# Reading a nanobody interface on a MarR-family regulator

The target is a MarR-family DNA-binding transcriptional regulator from Actinomycetes, possibly one domain of it: MPGYVIRRLQQAYSSAWLRYVGPDLTGPQFAVMLAIRLHPGVEQGSLAKAAALDRSTMAGVVKRLETRELILRVQPPEDGRKRLLYLTDTGIDLLAEVDLKARQLDDLLRESLDPVASRQHLNERADVWESLTAE

The starting nanobody is: EVQLVESGGGLVQAGGSLRLSCAASGFTTSKYKVYWYRQAPGKEREWVAAITGSGHAAYADSVKGRFTISRDNSKNTVYLQMNSLKPEDTAVYYCNVEITIGGDGYEEYWGQGTQVTVSS

This is the structural model for those sequences.
Amino acid sequence: MPGYVIRRLQQAYSSAWLRYVGPDLTGPQFAVMLAIRLHPGVEQGSLAKAAALDRSTMAGVVKRLETRELILRVQPPEDGRKRLLYLTDTGIDLLAEVDLKARQLDDLLRESLDPVASRQHLNERADVWESLTAE
Amino acid sequence: EVQLVESGGGLVQAGGSLRLSCAASGFTTSKYKVYWYRQAPGKEREWVAAITGSGHAAYADSVKGRFTISRDNSKNTVYLQMNSLKPEDTAVYYCNVEITIGGDGYEEYWGQGTQVTVSS
């Protein structure tokens, strides 16, 4: 029943996010903006892995963030098909506000778990399951 | 007719300041993203800064903290305030606008450029 447990956990996390972090950014929007903050000027496809998103979800999130003017796409002169991503000043400020609340949520969630053992266990399960579709 | 005209370039000593202007006609700068690019001799054009239609700014890492992009809607003009200039900032500076033409398509318009020279 791993599929059920995964959906239940995801729904619980999304509910906690909305309650403790709020609606200003969804979890995926936050993940994308954090990835851009850490790797400014990196191409959209390369950032999808850092944000733990598939390519189509990444594209949808980027479009919404651009419409909200929280990020900008910049084309390098050598390849007009590339889109390099940067945060706007407002995106930086909103990310900082949301990041503070996200850290508080992370602290609450970790208080109910052994943080070292739980993180290692989750990462090991992710590694195993990702290997099922590797290639 | 969409036109962009840069001005305000010149010769300045390292550590000095300049303010570039990008005067726009044929469109309203508050509706579109306006970009500043620069091109040094023998190098490819590189992005410097951008301002969104609502006035949110983004900067390349090489200029962050030193350059400020802004807009004056009454003059339909975008500015680039350049402080703490370095010889590495020497380039022709261009403004650019992307105007959406429907769907995911857009047209780009460029100004003629204005020369900035920073002496050591």
């Amino acid at each position: 029943m791993p599929g059920y447990v995964i959906r239940r956990l995801q729904q619980a996390y999304s509910s906690a996010w909305l309650r403790y972090v709020g609606p200003d950014l969804t979890g995926p929007q936050f993940a994308v903006m954090l990835a851009i903050r850490l790797h400014p000027g990196v191409e959209q496809g390369s950032l999808a892995k850092a944000a733990a998103l598939d390519r189509s979800t990444m594209a949808g999130v980027v479009k919404r963030l651009e419409t909200r003017e929280l990020i900008l796409r910049v084309q390098p002169p050598e390849d007009g098909r590339k889109r390099l991503l940067y945060l706007t000043d407002t995106g930086i400020d909103l990310l900082a506000e949301v990041d503070l609340k996200a850290r508080q949520l992370d602290d609450l969630l970790r208080e109910s778990l052994d943080p070292v053992a739980s993180r290692q266990h989750l990462n090991e399960r992710a590694d195993v399951w990702e290997s099922l579709t590797a290639e | 007719e969409v036109q962009l005209v840069e001005s305000g370039g010149g010769l300045v000593q390292a550590g000095g300041s300049l303010r570039l202007s990008c005067a726009a006609s044929g469109f309203t700068t508050s509706k579109y993203k306006v970009y500043w690019y620069r091109q040094a001799p023998g190098k490819e054009r590189e992005w410097v800064a951008a301002i969104t239609g609502s006035g949110h700014a983004a900067y390349a890492d090489s200029v962050k903290g030193r350059f400020t992009i802004s807009r004056d809607n009454s003059k339909n003009t975008v500015y680039l305030q350049m402080n703490s200039l370095k010889p590495e900032d020497t380039a022709v500076y261009y403004c650019n606008v992307e105007i959406t033409i429907g769907g995911d398509g857009y047209e780009e318009y460029w100004g003629q450029g204005t020369q900035v020279t920073v002496s050591s």

The site includes target strand residues Leu72, Arg73, Val74 and Tyr86, flanked by Glu66, Glu69, Gln75, Pro77 and the Thr88–Thr90 stretch. Numbering is sequential along each chain, not by an antibody scheme.

All structures and outcomes here come from prediction, not measurement. Each step is compared with the reference, the best design so far, and every mutation is in the binder.

## Step 1: Y106L

Problem: What happens when CDR3's Tyr106 becomes leucine?

Solution: The design ranks about the same, and the reference stays. Tyrosine hydrogen-bonds to target Gln75, whereas leucine makes no lasting contact, so that bond appears dispensable.

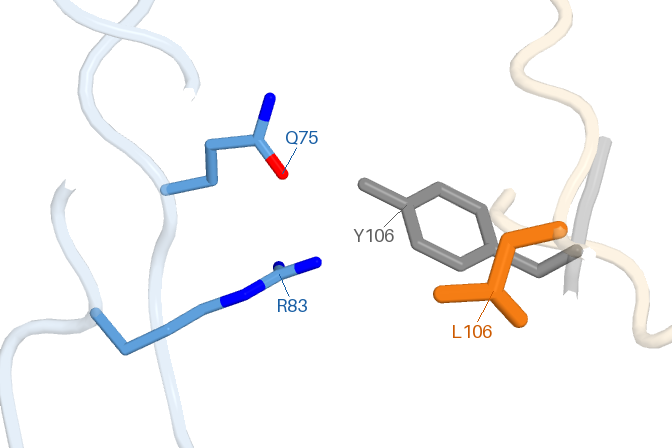
Y106L near target Gln75 and Arg83, with the old side chain gray, the new one orange and target residues blue. Throughout, dashed lines are the polar contacts of just the one model drawn; the discussion ignores those that don't recur across predictions.

## Step 2: Y35R

Problem: How does arginine fare in place of Tyr35 in CDR1?

Solution: It scores far below the reference. Tyrosine packs against target Val74 and hydrogen-bonds to Arg73's backbone. The variant cannot be placed reliably, perhaps because a flexible positive chain suits neither neighbour.

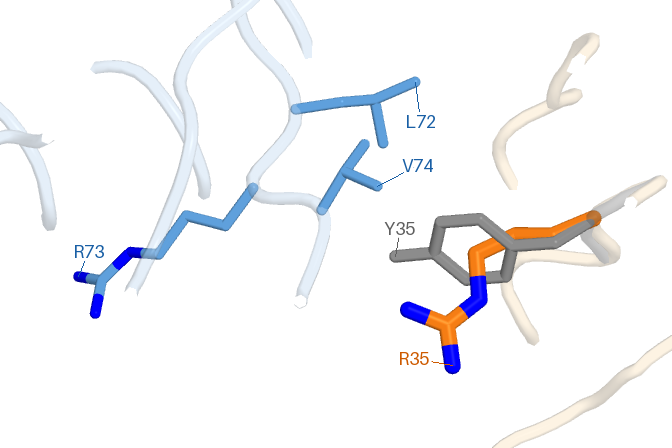
Y35R laid onto the earlier pose, beside target Leu72, Arg73 and Val74.

## Step 3: E108Q

Problem: What follows from neutralising Glu108 in CDR3?

Solution: E108Q ranks higher and becomes the reference. Either side chain only grazes target Gln75. Elsewhere, binder Tyr35 gains packing on target Leu72, while binder Lys33 loses packing on Glu66. These shifts do not clearly explain the gain.

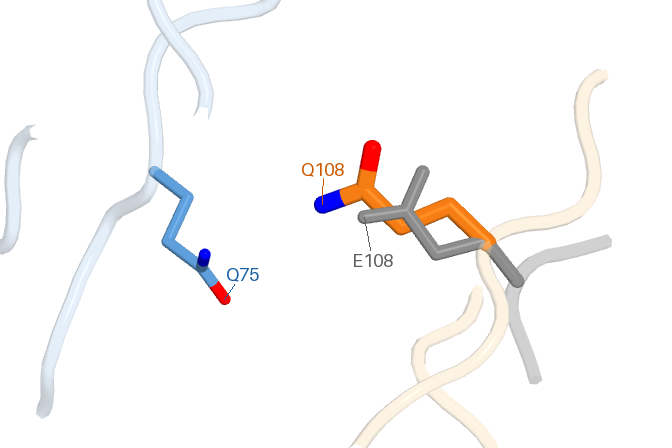
E108Q beside target Gln75.

## Step 4: Y35I

Problem: How does isoleucine compare with Tyr35?

Solution: It is predicted to weaken binding and is dropped. Isoleucine loses the bond to target Arg73 and Tyr35's packing on Leu72 and Val74, probably through shorter reach. Binder Lys33 takes up the Arg73 backbone bond but loses its salt bridge to target Glu66.

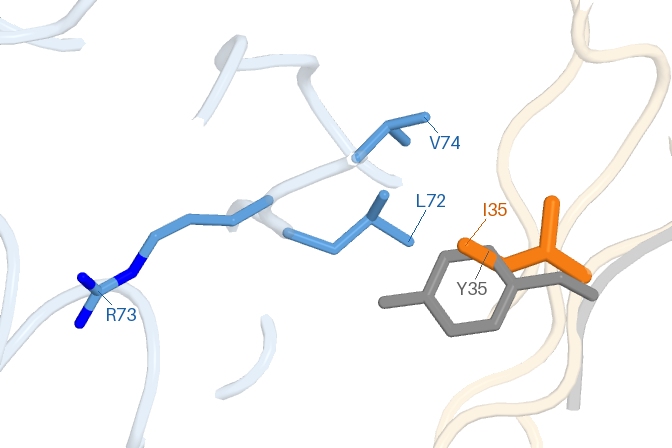
Y35I with target Leu72, Arg73 and Val74.

## Step 5: H56S

Problem: What does serine do in place of CDR2's His56?

Solution: It is predicted to bind better, and H56S is carried forward. Serine keeps the packing on target Thr88 and the hydrogen bond to Thr90, but sheds histidine's packing on Glu69 and Thr90. A smaller residue may fit more comfortably.

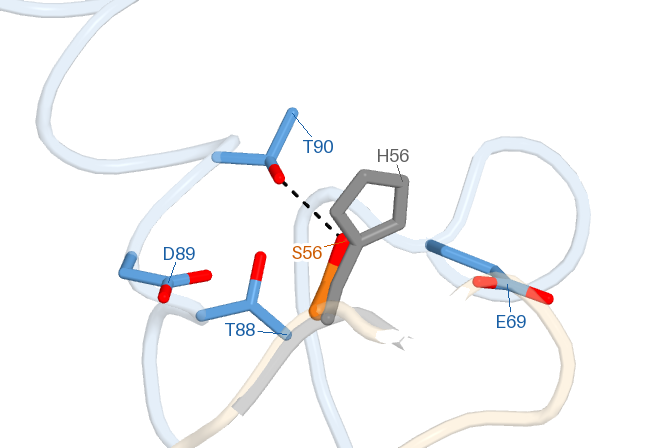
H56S among target Glu69, Thr88, Asp89 and Thr90.

## Step 6: S56A/Y106F

Problem: What if Ser56 and Tyr106 both lose their hydroxyls?

Solution: The pair ranks level with the reference, which stays. Hydrogen bonds to target Thr90 and Gln75 disappear, but Ala56 still rests on Thr88 and Phe106 packs against Gln75. Neither bond looks essential, though the effects could offset.

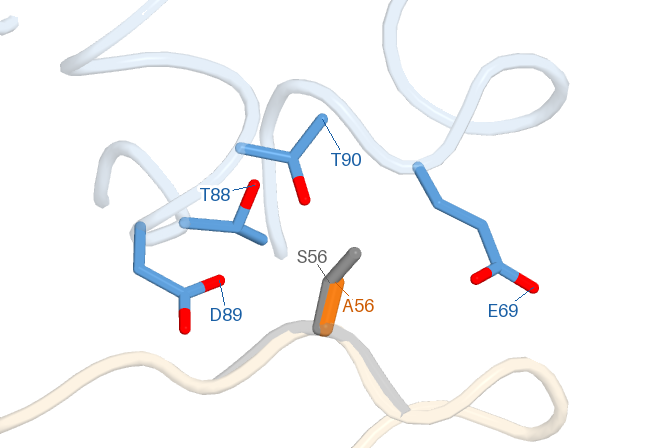
S56A with target Glu69, Thr88, Asp89 and Thr90.

## Step 7: G53P/S54G

Problem: How does a proline–glycine pair fare in CDR2?

Solution: It scores above the reference and replaces it. Position 53 still only brushes target Glu69, and position 54 loses its side-chain bond to Glu69 but keeps the backbone one. Binder Trp47 and Ala58 gain packing on target Leu72. Proline–glycine may favor a suitable turn, but neither mutation can be credited alone.

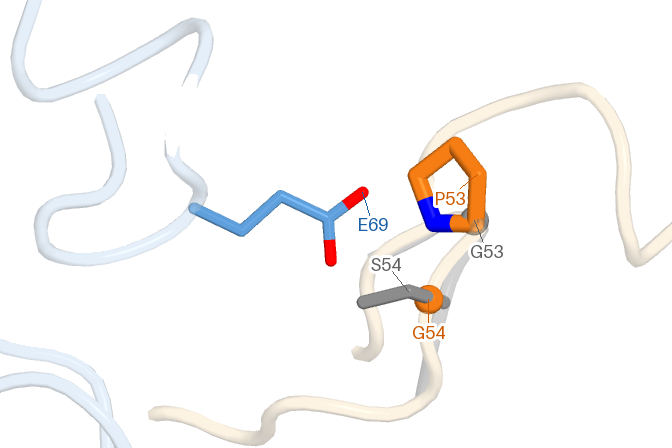
G53P/S54G beside target Glu69.

## Step 8: A57M

Problem: What comes of lengthening CDR2's Ala57 to methionine?

Solution: The ranking hardly moves, so alanine stays. Both residues bond to target Asp89 through their backbone, and methionine's added packing there brings no evident benefit.

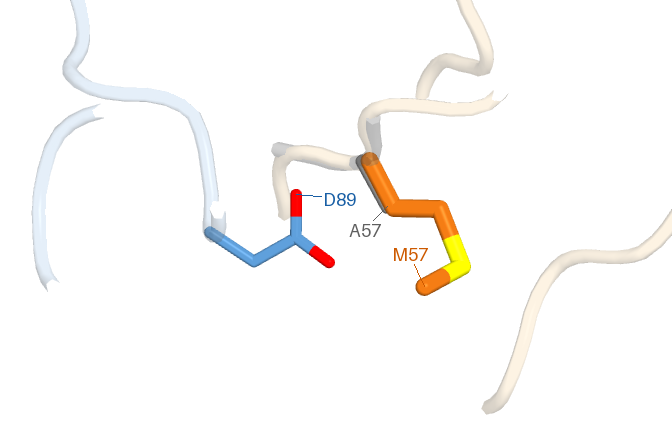
A57M beside target Asp89.

## Step 9: Y35H

Problem: What about histidine at position 35?

Solution: It scores about even, and tyrosine remains. Histidine only skims target Leu72, Arg73 and Val74, while binder Lys33 picks up the Arg73 backbone bond. Isoleucine also loses tyrosine's contacts yet ranks lower, so a flat ring may matter, though the contacts leave this unsettled.

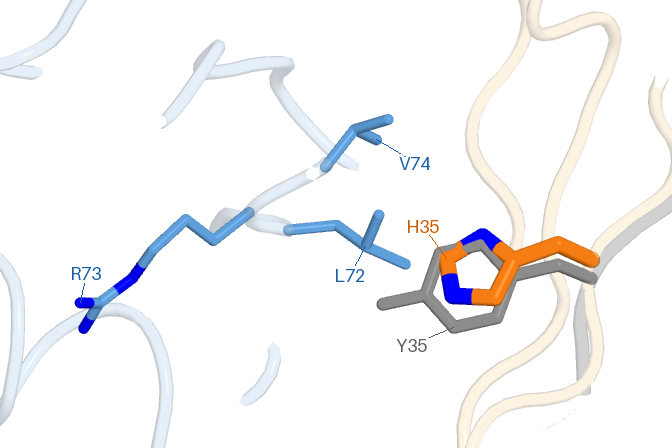
Y35H with target Leu72, Arg73 and Val74.

## Step 10: S56Y/Y59E

Problem: What happens with tyrosine at 56 and glutamate at 59, both in CDR2?

Solution: The pair is expected to hurt and is discarded. Tyr56 adds packing on target Glu69 and Thr90 but loses serine's hydrogen bond, and Glu59 loses a faint contact with target Tyr86. Binder Trp47 and Ala58 stop packing on Leu72. Crowding is plausible, but either mutation could be responsible.

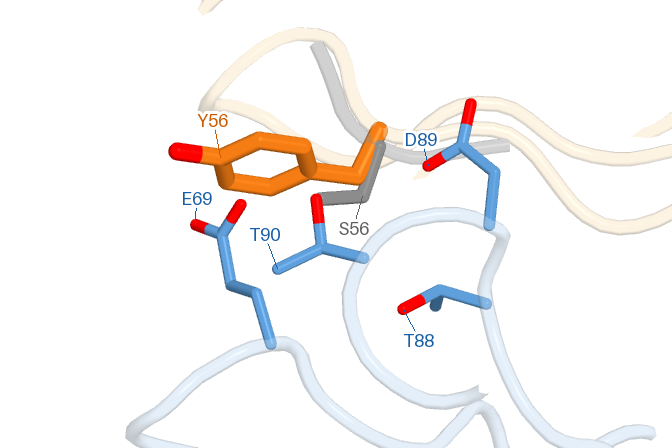
S56Y among target Glu69, Thr88, Asp89 and Thr90.

## Step 11: Q108Y

Problem: How does tyrosine compare with Gln108?

Solution: It ranks alongside the reference, so glutamine stays. A glancing contact with target Gln75 becomes packing and a hydrogen bond, possibly offset by lost packing on target Glu66 and Leu72.

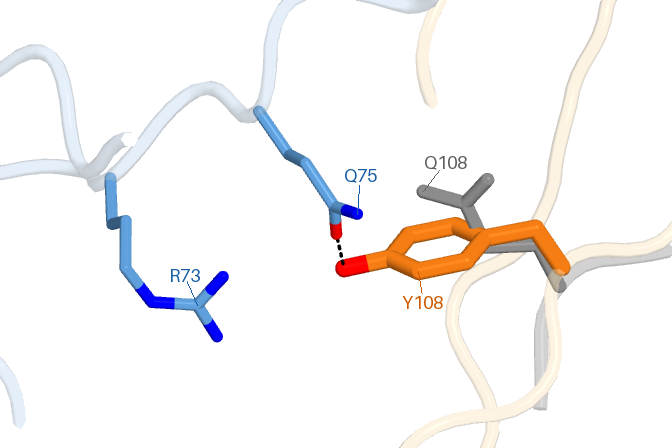
Q108Y near target Arg73 and Gln75.

## Step 12: S56E

Problem: What does a negative charge do at position 56?

Solution: S56E ranks far lower and is set aside. Glutamate retains the bond to target Thr90 but presses against Glu69, with Asp89 nearby, so repulsion probably compounds its bulk. Binder Ala57 loses a bond to Asp89, although binder Lys64 gains a salt bridge there.

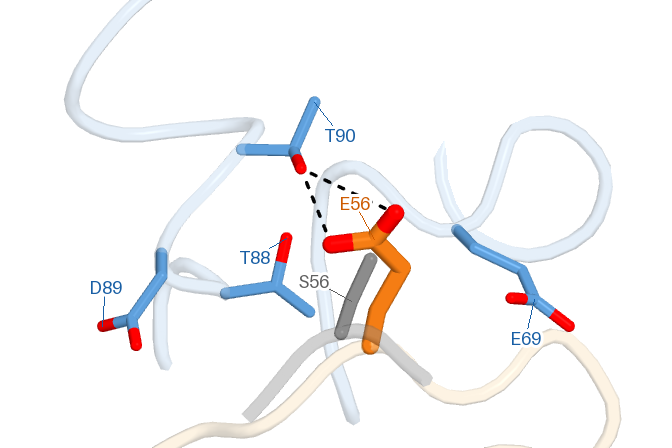
S56E among target Glu69, Thr88, Asp89 and Thr90.

## Step 13: A50H/E98R

Problem: What follows from histidine at CDR2's position 50 and arginine at CDR3's position 98?

Solution: The pair scores far below the reference, which stands. Ala50 packs against target Leu72 and Glu98 forms a salt bridge with Arg73, but the variant has no dependable binding geometry. Crowding, charge repulsion or both could explain this.

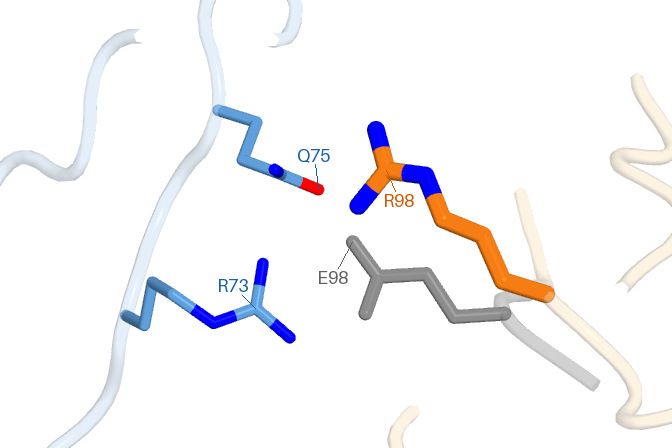
E98R laid onto the earlier pose, near target Arg73 and Gln75.

## Step 14: A58P/Y59S

Problem: How do proline and serine fare at CDR2 positions 58 and 59?

Solution: They are predicted to bind much worse and are not kept. Pro58 retains alanine's packing on target Leu72 and Thr88, while Ser59 loses the light touch on Tyr86. Binder Ser56's bond to Thr90 and Ala57's backbone pairing with Asp89 both vanish. Proline may distort this stretch, but Y59S could contribute.

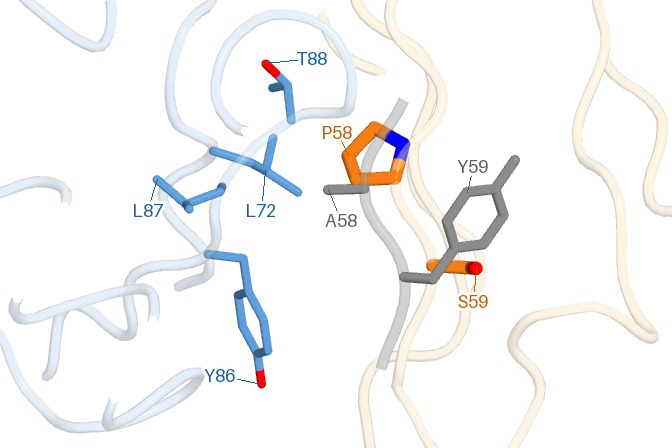
A58P/Y59S with target Leu72, Tyr86, Leu87 and Thr88.

## Step 15: A58S

Problem: What does adding a hydroxyl to Ala58 do?

Solution: The design ranks lower, so alanine stays. Serine keeps the packing on target Leu72 and Thr88 and adds a hydrogen bond to Leu87's backbone. That bond may not repay the cost of taking a hydroxyl out of water.

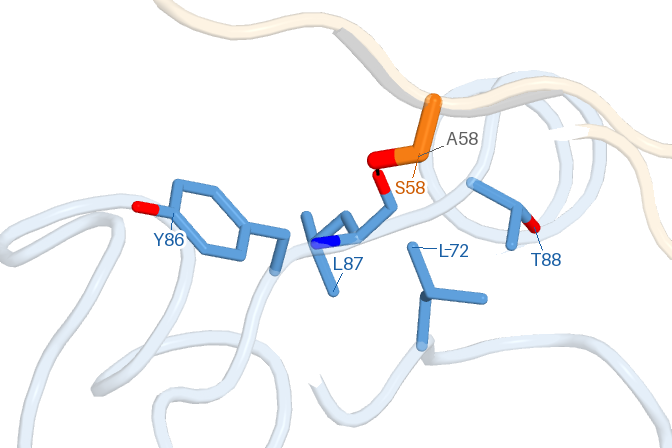
A58S with target Leu72, Tyr86, Leu87 and Thr88.

## Step 16: Y106F

Problem: What does Y106F do on its own?

Solution: The ranking is essentially unchanged, and tyrosine stays. Phenylalanine loses the hydrogen bond to target Gln75 but packs against it and Arg73. As with leucine, the position appears tolerant.

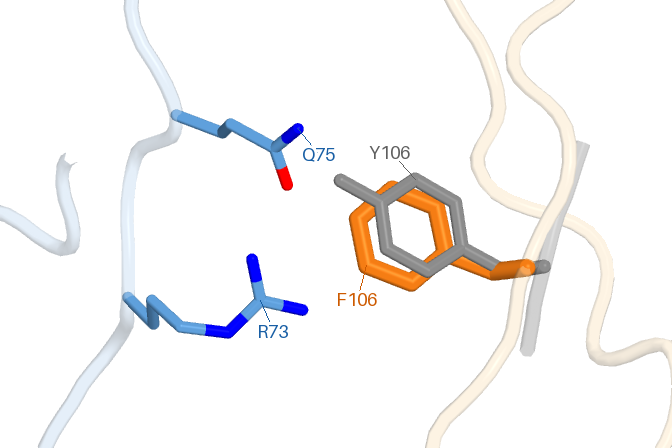
Y106F beside target Arg73 and Gln75.

## Step 17: Y35T

Problem: How does threonine fare at position 35?

Solution: It is expected to hurt and is dropped. Threonine, probably too short, keeps none of tyrosine's contacts with target Leu72, Arg73 and Val74. As with isoleucine, binder Lys33 bonds to Arg73's backbone and loses its Glu66 salt bridge, which survives with histidine.

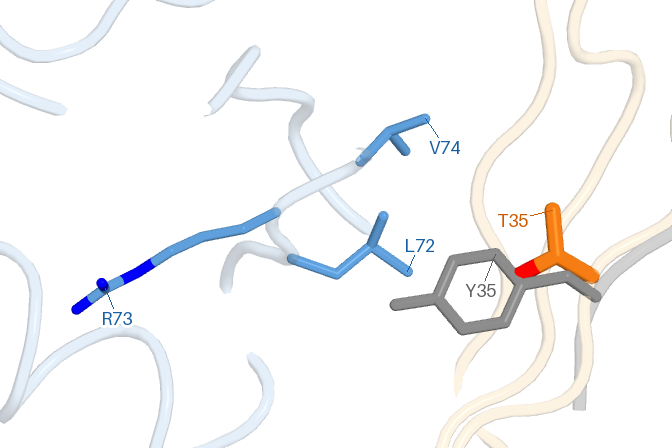
Y35T with target Leu72, Arg73 and Val74.

## Step 18: G55E

Problem: What happens when CDR2's Gly55 becomes glutamate?

Solution: It ranks about the same, so glycine stays. Both residues hardly reach target Glu69, suggesting that the charge points away. Binder Ser56 gains a bond to Glu69's backbone without evident benefit.

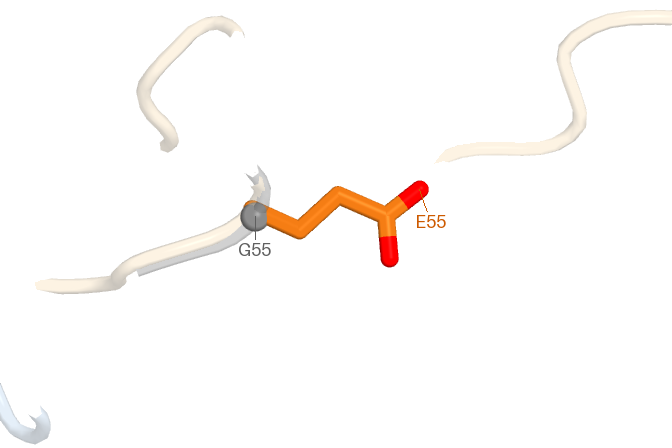
G55E, with no target residue close enough to be drawn.

## The resulting design

The best design carries G53P/S54G/H56S/E108Q and ranks far above the start, with a confidently predicted interface: EVQLVESGGGLVQAGGSLRLSCAASGFTTSKYKVYWYRQAPGKEREWVAAITPGGSAAYADSVKGRFTISRDNSKNTVYLQMNSLKPEDTAVYYCNVEITIGGDGYEQYWGQGTQVTVSS

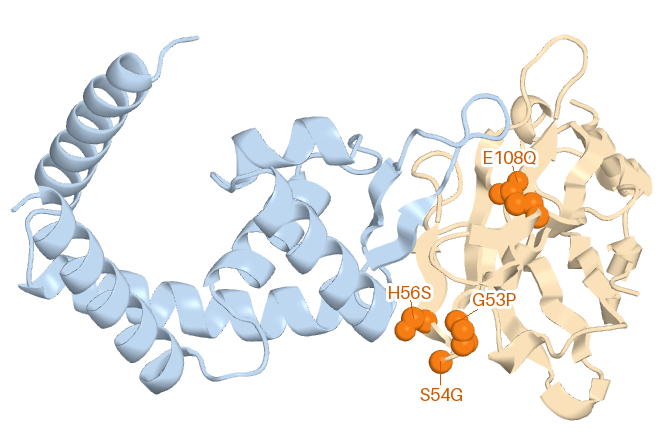
The final complex, target pale blue and binder pale orange, with side chains that differ from the start as orange spheres.

## What this target wants

The predictions favor covering target Leu72 and Val74. Binder Tyr35 and Trp47 pack on both, with alanines at 50 and 58 against Leu72. Position 35 seems to need a ring, tyrosine or histidine, rather than isoleucine, threonine or arginine.

In CDR2, they favor proline–glycine at 53–54, a small neutral residue at 56, and intact backbone bonds from Gly54 to target Glu69 and Ala57 to Asp89. Binder Lys33 and Glu98 supply salt bridges to target Glu66 and Arg73, while framework Tyr37, Arg45 and Trp110 cover Pro77, though none of these is tested alone.

Positions 55, 57 and 106 tolerate the substitutions tried, and 108 does better neutral than acidic. The predictions disfavor glutamate at 56, serine at 58, and the pairs S56Y/Y59E, A50H/E98R and A58P/Y59S. An extra hydrogen bond does not by itself earn a higher rank.